Reading a binding site on ribosomal protein L27, one substitution at a time

How does a protein hold on to a surface that is greasy in one place and crowded with positive charge in the next? That is the problem posed by this patch of 60S ribosomal protein L27 from Microsporidia. Valines and leucines offer a place for hydrophobic side chains, lysines surround them, and stretches of exposed backbone offer hydrogen bonds to any partner that can reach them. The binder is a nanobody, a single antibody domain.

Target, L27 (the sequence may be one domain of it): MLFEENTIVVVLKGRFAGKKGIVVSVSEDKNRYTVIGIEKMPKPVKEDMNEKLKQKFLKMKTFIKTYNGGHILATRFKSDIKLSGIDFAKLTSAEERKKVSELVKNTFDNAIKQKKSPWLFSKLKI
Binder, starting nanobody: EVQLVESGGGLVQAGGSLRLSCVASGIPRHVKAYAWYRQPPGNERDWVATIAGSRIIYADSVKGRFTVSRDNAKNTLYLQMNSLEPEDTATYYCWDLIQGIWGQGTLVTVSS

Modelled complex:
Amino acid sequence: MLFEENTIVVVLKGRFAGKKGIVVSVSEDKNRYTVIGIEKMPKPVKEDMNEKLKQKFLKMKTFIKTYNGGHILATRFKSDIKLSGIDFAKLTSAEERKKVSELVKNTFDNAIKQKKSPWLFSKLKI
Amino acid sequence: EVQLVESGGGLVQAGGSLRLSCVASGIPRHVKAYAWYRQPPGNERDWVATIAGSRIIYADSVKGRFTVSRDNAKNTLYLQMNSLEPEDTATYYCWDLIQGIWGQGTLVTVSS
Repeated sequence: MLFEENTIVVVLKGRFAGKKGIVVSVSEDKNRYTVIGIEKMPKPVKEDMNEKLKQKFLKMKTFIKTYNGGHILATRFKSDIKLSGIDFAKLTSAEERKKVSELVKNTFDNAIKQKKSPWLFSKLKI
Repeated sequence: EVQLVESGGGLVQAGGSLRLSCVASGIPRHVKAYAWYRQPPGNERDWVATIAGSRIIYADSVKGRFTVSRDNAKNTLYLQMNSLEPEDTATYYCWDLIQGIWGQGTLVTVSS
């Protein structure tokens, strides 16, 4: 099954099975798909939490992972989130992966504020 | 709303077999995709297997020993577990990948 860049997908295999993401890179042979996605949405904070715990609850966790096409499920949705200046083919070093992960997290934080791609950030439902 | 109930867990000797069931109520209107997860005592949840349409995908640690099947008429997902090892001890959950809903879990204990 072939997926275009910007397709919103559900992961079917591994640690992130059940999580939503965006296809951001497709290999030349169309067999490998790099996905950025949401591991954990921010949690509601409680009135009696200390400030350190509140900050942990407010953090979104993201992931970047490459999948075989049979290990992701395409949805009908396409992303309207722009990821300019990121070269996902150069994610071989830990330093580069950390830098890109911060850019993805910031991009997703901004997309939520701008109400872009709302399906990506909500529970899966029809 | 979809609700999931797992059953079939219990105590079994190493080398033995168990069949787990997950009954889904409230039929979703979208593509049905389900997964089995397990949580060993004191550890994080591990993915076990996924069924989505005709695709069935297994974690390497269970491939060849576990089989997923379903009965659409009964809205039931099955996990047949053979050649059980003590490392398979965990609470097993089914998960509706589309609705993002867990079952309550069923405990499997494999003794040596």

Residues are numbered sequentially along each chain, not by an antibody scheme. Every complex here is a computed model, so each effect on binding is a forecast, not a laboratory measurement.

In the starting model, the binder's Thr50, Ala52, Ile57 and Leu97 all pack on the target's Leu12. Tyr37 and Trp47 sit against the loop around the target's Ala17, and Arg55 hydrogen-bonds to the backbone of the target's Gly70 and Ile72. This design is the first baseline. Each mutant is compared with the best design so far, and replaces it only if it is predicted to bind better.

Begin with Leu97 to Tyr, in the third binding loop, CDR3. The leucine packs on the target's Val10, Leu12 and Gly18. Any binding penalty from the substitution? Yes, a penalty is predicted, and the baseline stays as it was. The model gives no reliable placement for Tyr97, so its contacts can't be read. Tyrosine does bring a polar hydroxyl to a greasy patch, which may be the trouble.

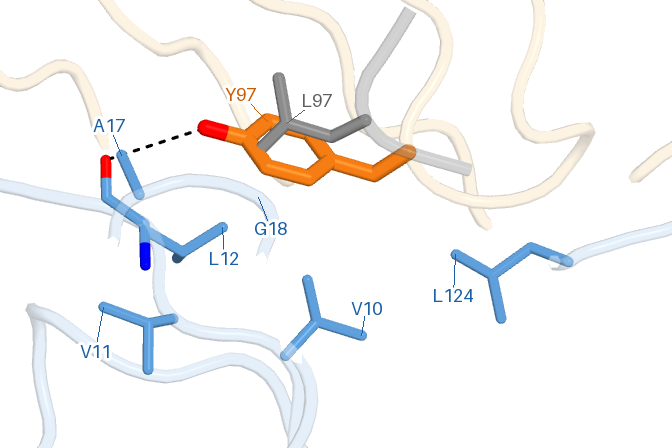
Leu97 to Tyr, with the old side chain in gray, the new one in orange, and the target's Val10, Val11, Leu12, Ala17, Gly18 and Leu124 in blue. Each close-up shows one of several predicted models, with close polar atoms joined by dashes; the text follows the consensus of the predictions, so the two can differ.

Three positions along the same loop, Gly100 has no side chain and makes no lasting contact with the target. The next mutant is Gly100 to Glu. What is the verdict on it? Beneficial, by a large predicted margin, and Glu100 joins the baseline. It forms a salt bridge with the target's Lys20, while Leu97 loses its packing on Leu12. The likely gain is a negative charge placed where the target is positive.

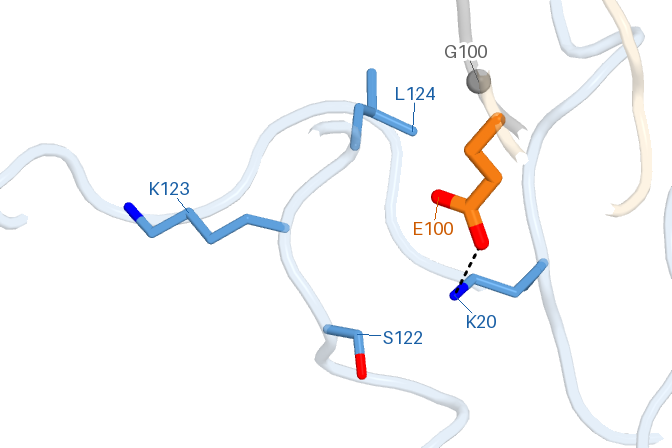
Gly100 to Glu, with the target's Lys20, Ser122, Lys123 and Leu124.

Now two neighbours change together: Leu97 to Phe and Ile98 to Leu. In the baseline, Leu97 packs on the target's Val10 and Gly18, and Ile98 only grazes Leu73. How would you characterise the impact on the bound state? It is predicted to be stabilised, clearly though not dramatically, and both substitutions are kept. Phe97 packs on Val10, Leu12 and Gly18, while Leu98 lightly meets Leu73, Leu124 and Lys125. Elsewhere, Tyr37 now packs on Ala17 and the side chain of Glu100 hydrogen-bonds to the backbone of Leu124, though Ile57 lets go of Leu12. A larger hydrophobic ring probably suits the greasy patch, but the pair can't be split into separate credits.

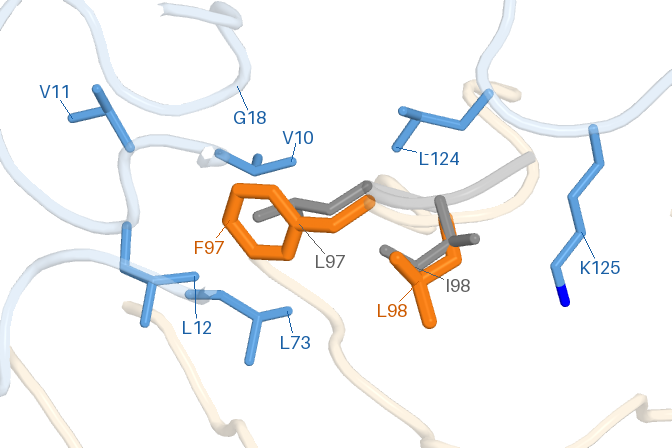
Leu97 to Phe and Ile98 to Leu, with the target's Val10, Val11, Leu12, Gly18, Leu73, Leu124 and Lys125.

Leu98 makes only those light contacts, so does it matter much? Take Leu98 to Gln. Up, down or flat: where does predicted binding go? Down, and a long way, so Leu98 stays. Gln98 keeps no lasting contact with the target, and both the packing of Tyr37 on Ala17 and the hydrogen bond from Glu100 to Leu124 vanish. A polar side chain is probably a poor replacement for a greasy one here.

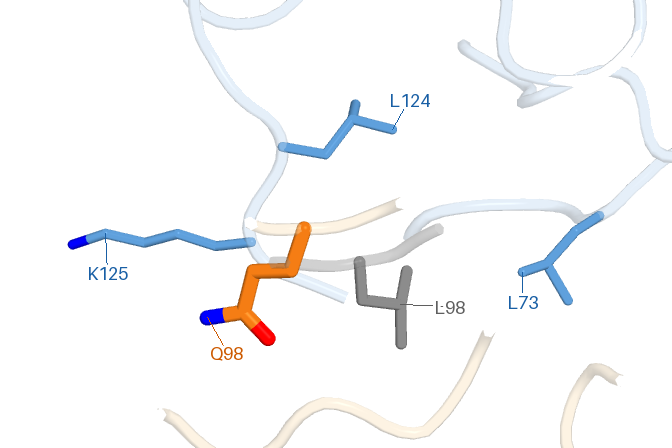
Leu98 to Gln, with the target's Leu73, Leu124 and Lys125.

Move to the second loop, CDR2, where the side chain of Thr50 hydrogen-bonds to the backbone of the target's Leu12 and also packs on that residue. The mutant is Thr50 to Asp. Does it bind the target more tightly than the baseline does? No, far less tightly, according to the prediction, and Thr50 remains. No trustworthy pose emerges for Asp50. One plausible reason is that a full negative charge sits badly against hydrophobic Leu12.

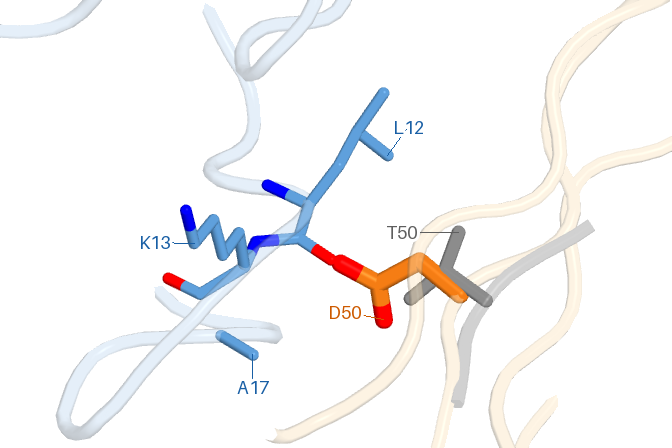
Thr50 to Asp, laid onto the earlier design's pose, with the target's Leu12, Lys13 and Ala17.

The next mutant carries Lys32 to Arg, in the first loop, CDR1, and Ile57 to Leu, in CDR2. Lys32 has no steady partner on the target, while Ile57 packs on Lys13 and His71. Any binding penalty from this pair? None; a clear bonus is predicted, and both substitutions enter the baseline. The side chain of Arg32 hydrogen-bonds to the backbone of the target's Ile126, and Leu57 packs on Leu12 and His71. Gln99 also hydrogen-bonds to Ile126's backbone, and Tyr37 to Gly18's. One blemish appears: the binder's Lys63 lies near the target's Lys13, like charge beside like. The added hydrogen bonds and the contact with Leu12 may explain the gain, but neither substitution can claim it alone.

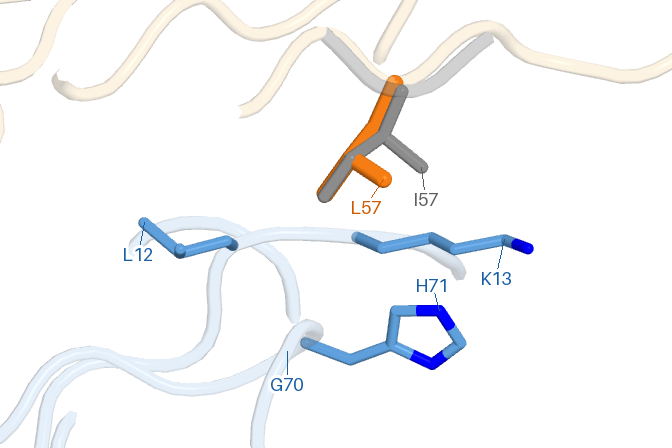
Ile57 to Leu, with the target's Leu12, Lys13, Gly70 and His71.

Consider Phe97 to Tyr together with Glu100 to Thr. Phe97 packs on Val10, Leu12 and Gly18. Glu100 is busier: it packs on the target's Lys20 and Lys123, holds the salt bridge with Lys20, hydrogen-bonds through its own backbone to Lys123, and reaches the backbone of Leu124 with its side chain. What is the verdict on the double mutant? Detrimental, with a large predicted loss, so Phe97 and Glu100 both stay. Tyr97 keeps all three of its predecessor's contacts, but Thr100 packs only on Trp119. Arg32 loses its hydrogen bond to Ile126, and Leu98 loses backbone hydrogen bonds with Lys125 and Ile126. Threonine has no charge to offer Lys20, a probable part of the loss, though Tyr97 is not cleared.

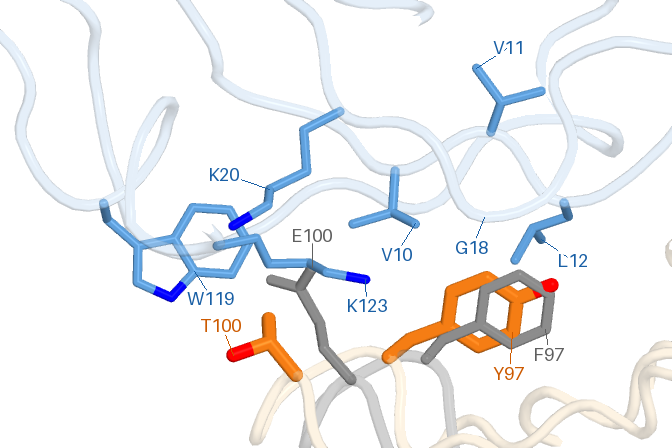
Phe97 to Tyr and Glu100 to Thr, with the target's Val10, Val11, Leu12, Gly18, Lys20, Trp119 and Lys123.

What of Trp95 to Tyr with Gln99 to Arg? Trp95 just brushes the target's Gly18, whereas Gln99 packs on Lys125 and hydrogen-bonds to the backbone of Ile126. How would you characterise the impact on the bound state? It is predicted to be destabilised, plainly but not severely, and neither change is kept. Tyr95 brushes Gly18 just as before. Arg99 packs on Ile126 and Leu98 gains packing on Leu73, but the hydrogen bonds from Arg32 and from the backbone of Leu98 are gone. Adding positive charge beside a lysine-rich surface may hurt, though the two substitutions arrive together.

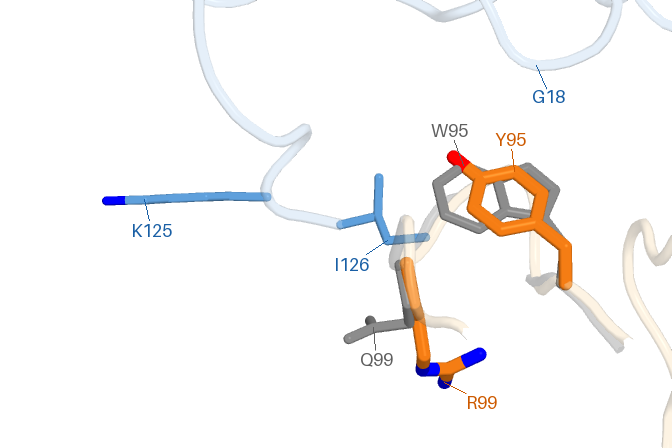
Trp95 to Tyr and Gln99 to Arg, with the target's Gly18, Lys125 and Ile126.

Phe97 to Ile and Glu100 to Asn strike the two positions that pack on the greasy patch and pair with Lys20. Up, down or flat: what happens to predicted binding? Down, steeply, and the baseline is unchanged. Neither new residue can be placed with confidence. Asparagine is polar but uncharged, so it can't replace the salt bridge, and isoleucine has no aromatic ring; the model can't say which matters more.

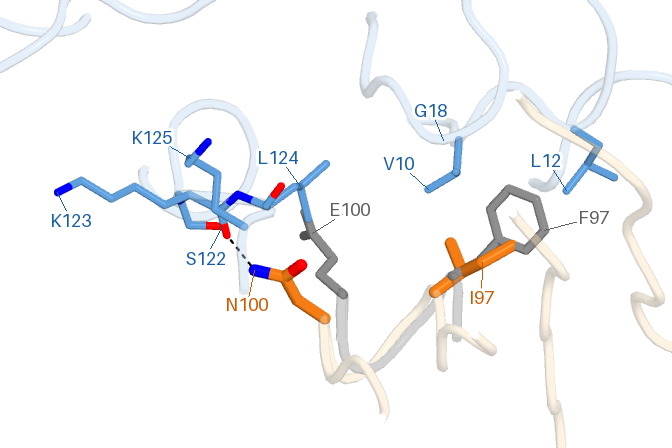
Phe97 to Ile and Glu100 to Asn, with the target's Val10, Leu12, Gly18, Ser122, Lys123, Leu124 and Lys125.

Now Arg32 to Gly is joined by Leu57 to Ile. Arg32 holds the backbone of Ile126, and Leu57 packs on Leu12 and His71. Does this mutant bind the target more tightly than the baseline does? No, less tightly, by a plain predicted margin, so Arg32 and Leu57 stay. Gly32 has no steady contact, and Ile57 packs on Lys13 instead. Ala52 loses its packing on Leu12, and Leu98 its backbone hydrogen bond with Lys125; even the departure of Lys63 from Lys13 doesn't compensate. Glycine has no side chain with which to hold Ile126, a likely contributor.

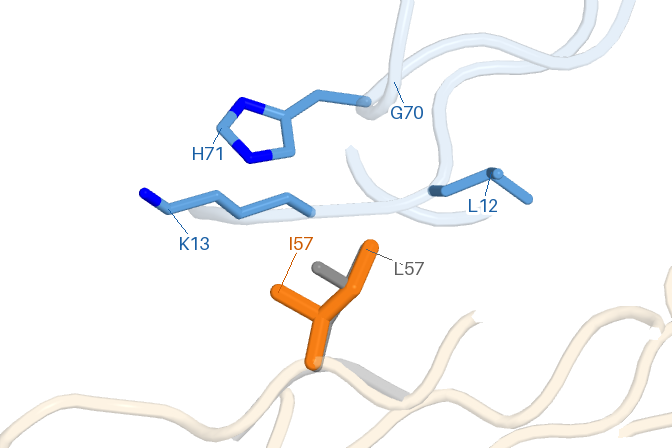
Leu57 to Ile, with the target's Leu12, Lys13, Gly70 and His71.

Two adjacent asparagines come next: Gln99 to Asn and Glu100 to Asn. They replace the glutamine that meets Lys125 and Ile126 and the glutamate that engages Lys20, Lys123 and Leu124. Any binding penalty? Yes, a large one is predicted, and both original residues remain. The modelled pose is too uncertain to reveal new contacts. Losing the negative charge is again a reasonable suspect, but Asn99 may share the blame.

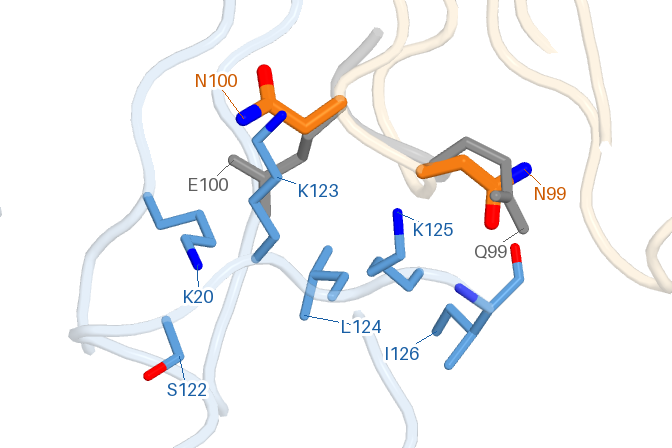
Gln99 to Asn and Glu100 to Asn, laid onto the earlier design's pose, with the target's Lys20, Ser122, Lys123, Leu124, Lys125 and Ile126.

Gln99 to Asn returns, this time with Arg29 to Val in CDR1. Arg29 has no steady contact with the target; Gln99 has its packing on Lys125 and its hydrogen bond to Ile126. What is the verdict? Detrimental, a plain predicted loss, and the baseline holds. Val29 touches nothing lasting, and Asn99 merely skims Lys123 and Ile126. The hydrogen bonds of Arg32 and Leu98's backbone disappear too. Asparagine is shorter than glutamine, which may weaken its grip, but Val29 could also contribute.

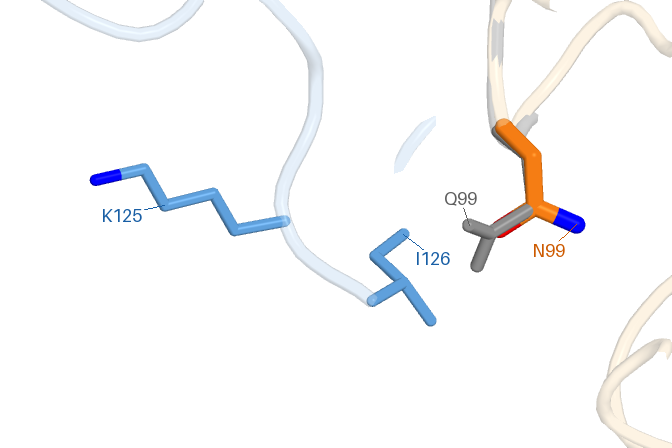
Gln99 to Asn, with the target's Lys125 and Ile126.

Try Thr50 to Val with Leu98 to Val. Thr50 hydrogen-bonds to and packs on Leu12; Leu98 packs on Ile126 and shares backbone hydrogen bonds with Lys125 and Ile126. How would you characterise the impact on the bound state? It is predicted to be strongly destabilised, and both substitutions are dropped. The new contacts can't be read from so unsure a model. Valine has no hydroxyl to replace threonine's hydrogen bond, and it is smaller than leucine; either could matter.

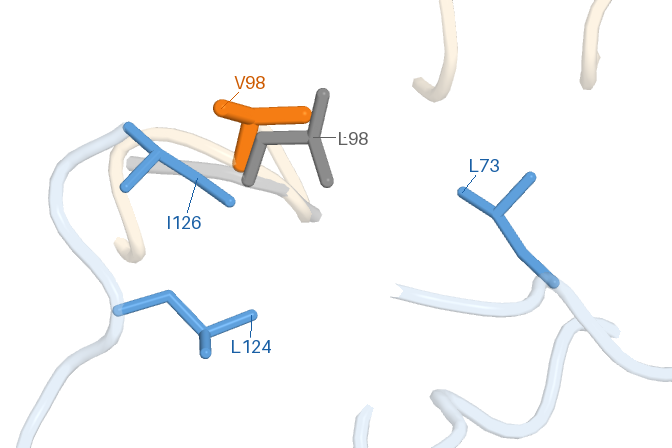
Leu98 to Val, laid onto the earlier design's pose, with the target's Leu73, Leu124 and Ile126.

Ala52 is a small CDR2 residue packed on the target's Leu12. Swap Ala52 to Pro: up, down or flat for predicted binding? Down, by a large margin, and the alanine stays. Pro52 has no dependable pose. Its greater bulk beside Leu12 may be unwelcome, but the contacts don't settle the matter.

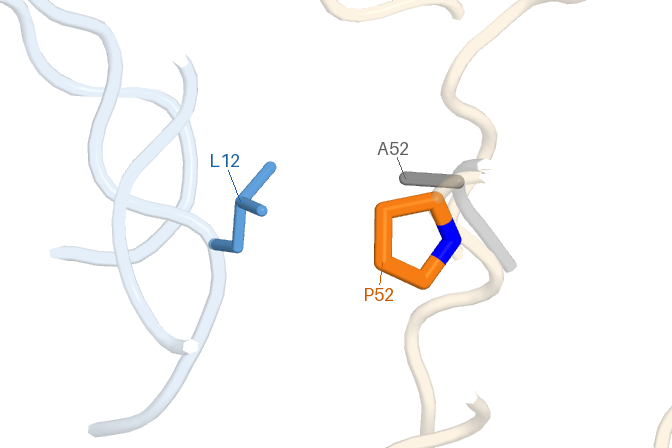
Ala52 to Pro, with the target's Leu12.

If charge were all that counted at position 100, Glu100 to Asp should be harmless. The glutamate has its salt bridge with Lys20, packing on Lys20 and Lys123, and hydrogen bonds to Lys123 and Leu124. Does the Asp100 mutant bind the target more tightly than the baseline does? No, far less tightly, the model predicts, and Glu100 is retained. Asp100 keeps the salt bridge but none of the other contacts. Trp95 gains packing on Gly18, while Arg32 and the backbone of Leu98 lose their hydrogen bonds. Aspartate's shorter side chain is the likely reason.

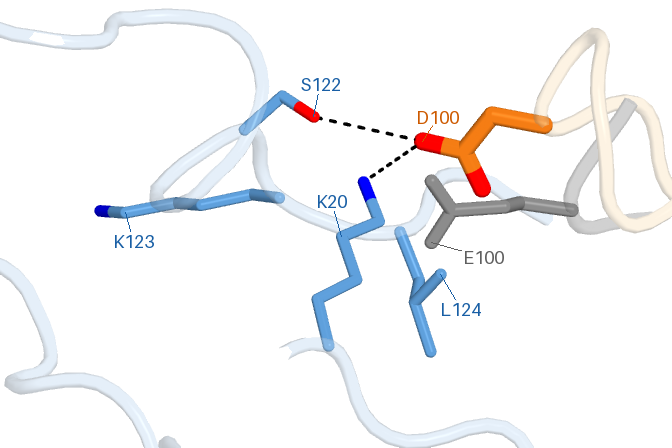
Glu100 to Asp, with the target's Lys20, Ser122, Lys123 and Leu124.

Can a residue that touches nothing still matter? Arg29 to Ser puts that to the test, since Arg29 has no steady contact with the target. Any binding penalty? Yes, a plain one is predicted, and Arg29 stays. Ser29 makes no steady contact either, yet Arg32 loses its hydrogen bond to Ile126 and Leu98 its backbone hydrogen bonds with Lys125 and Ile126. The contacts show what is lost, not how position 29 causes it.

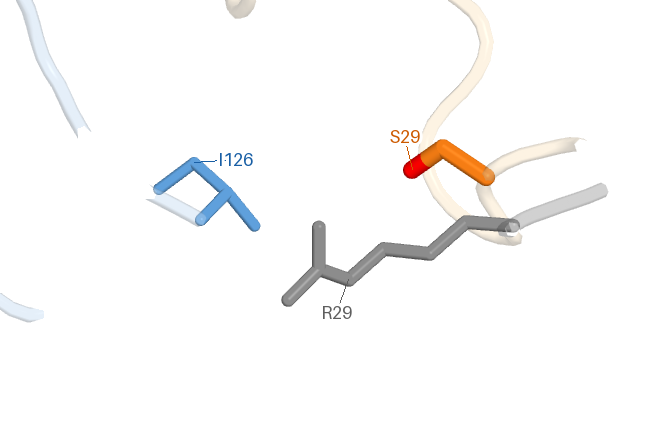
Arg29 to Ser, with the target's Ile126.

The best design overall is therefore the baseline carrying Arg32, Leu57, Phe97, Leu98 and Glu100. It is predicted to bind far better than the starting nanobody, and its interface is modelled with confidence.

Binder, best design: EVQLVESGGGLVQAGGSLRLSCVASGIPRHVRAYAWYRQPPGNERDWVATIAGSRILYADSVKGRFTVSRDNAKNTLYLQMNSLEPEDTATYYCWDFLQEIWGQGTLVTVSS

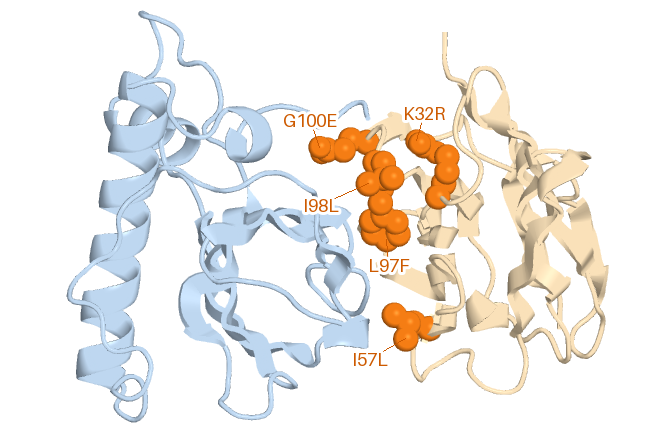
The whole final complex, with the target in pale blue, the binder in pale orange, and the side chains that differ from the start as orange spheres.

What, then, does this target want from a binder? The predictions favor a negative charge for Lys20, on a side chain long enough to engage Lys123 and Leu124 as well: glutamate at position 100, since aspartate alone falls far short. They favor a large, purely hydrophobic residue against Val10, Leu12 and Gly18. Phenylalanine at 97 fills that role, though its gain came alongside Leu98, and tyrosine is best avoided. Position 98 wants leucine, not polar glutamine; valine there fared badly only in company.

Around Leu12, the predictions favor threonine at 50, with no charge, and small alanine at 52, not proline. Arginine at 32 and leucine at 57 look useful as a pair, their separate shares unknown. Glutamine at 99 seems worth keeping, although its replacements were never tested alone. Arg29 also deserves to stay, despite touching nothing. Tyr37, Trp47 and Arg55 make steady contacts throughout the final interface, but were never varied, so their importance remains an open question.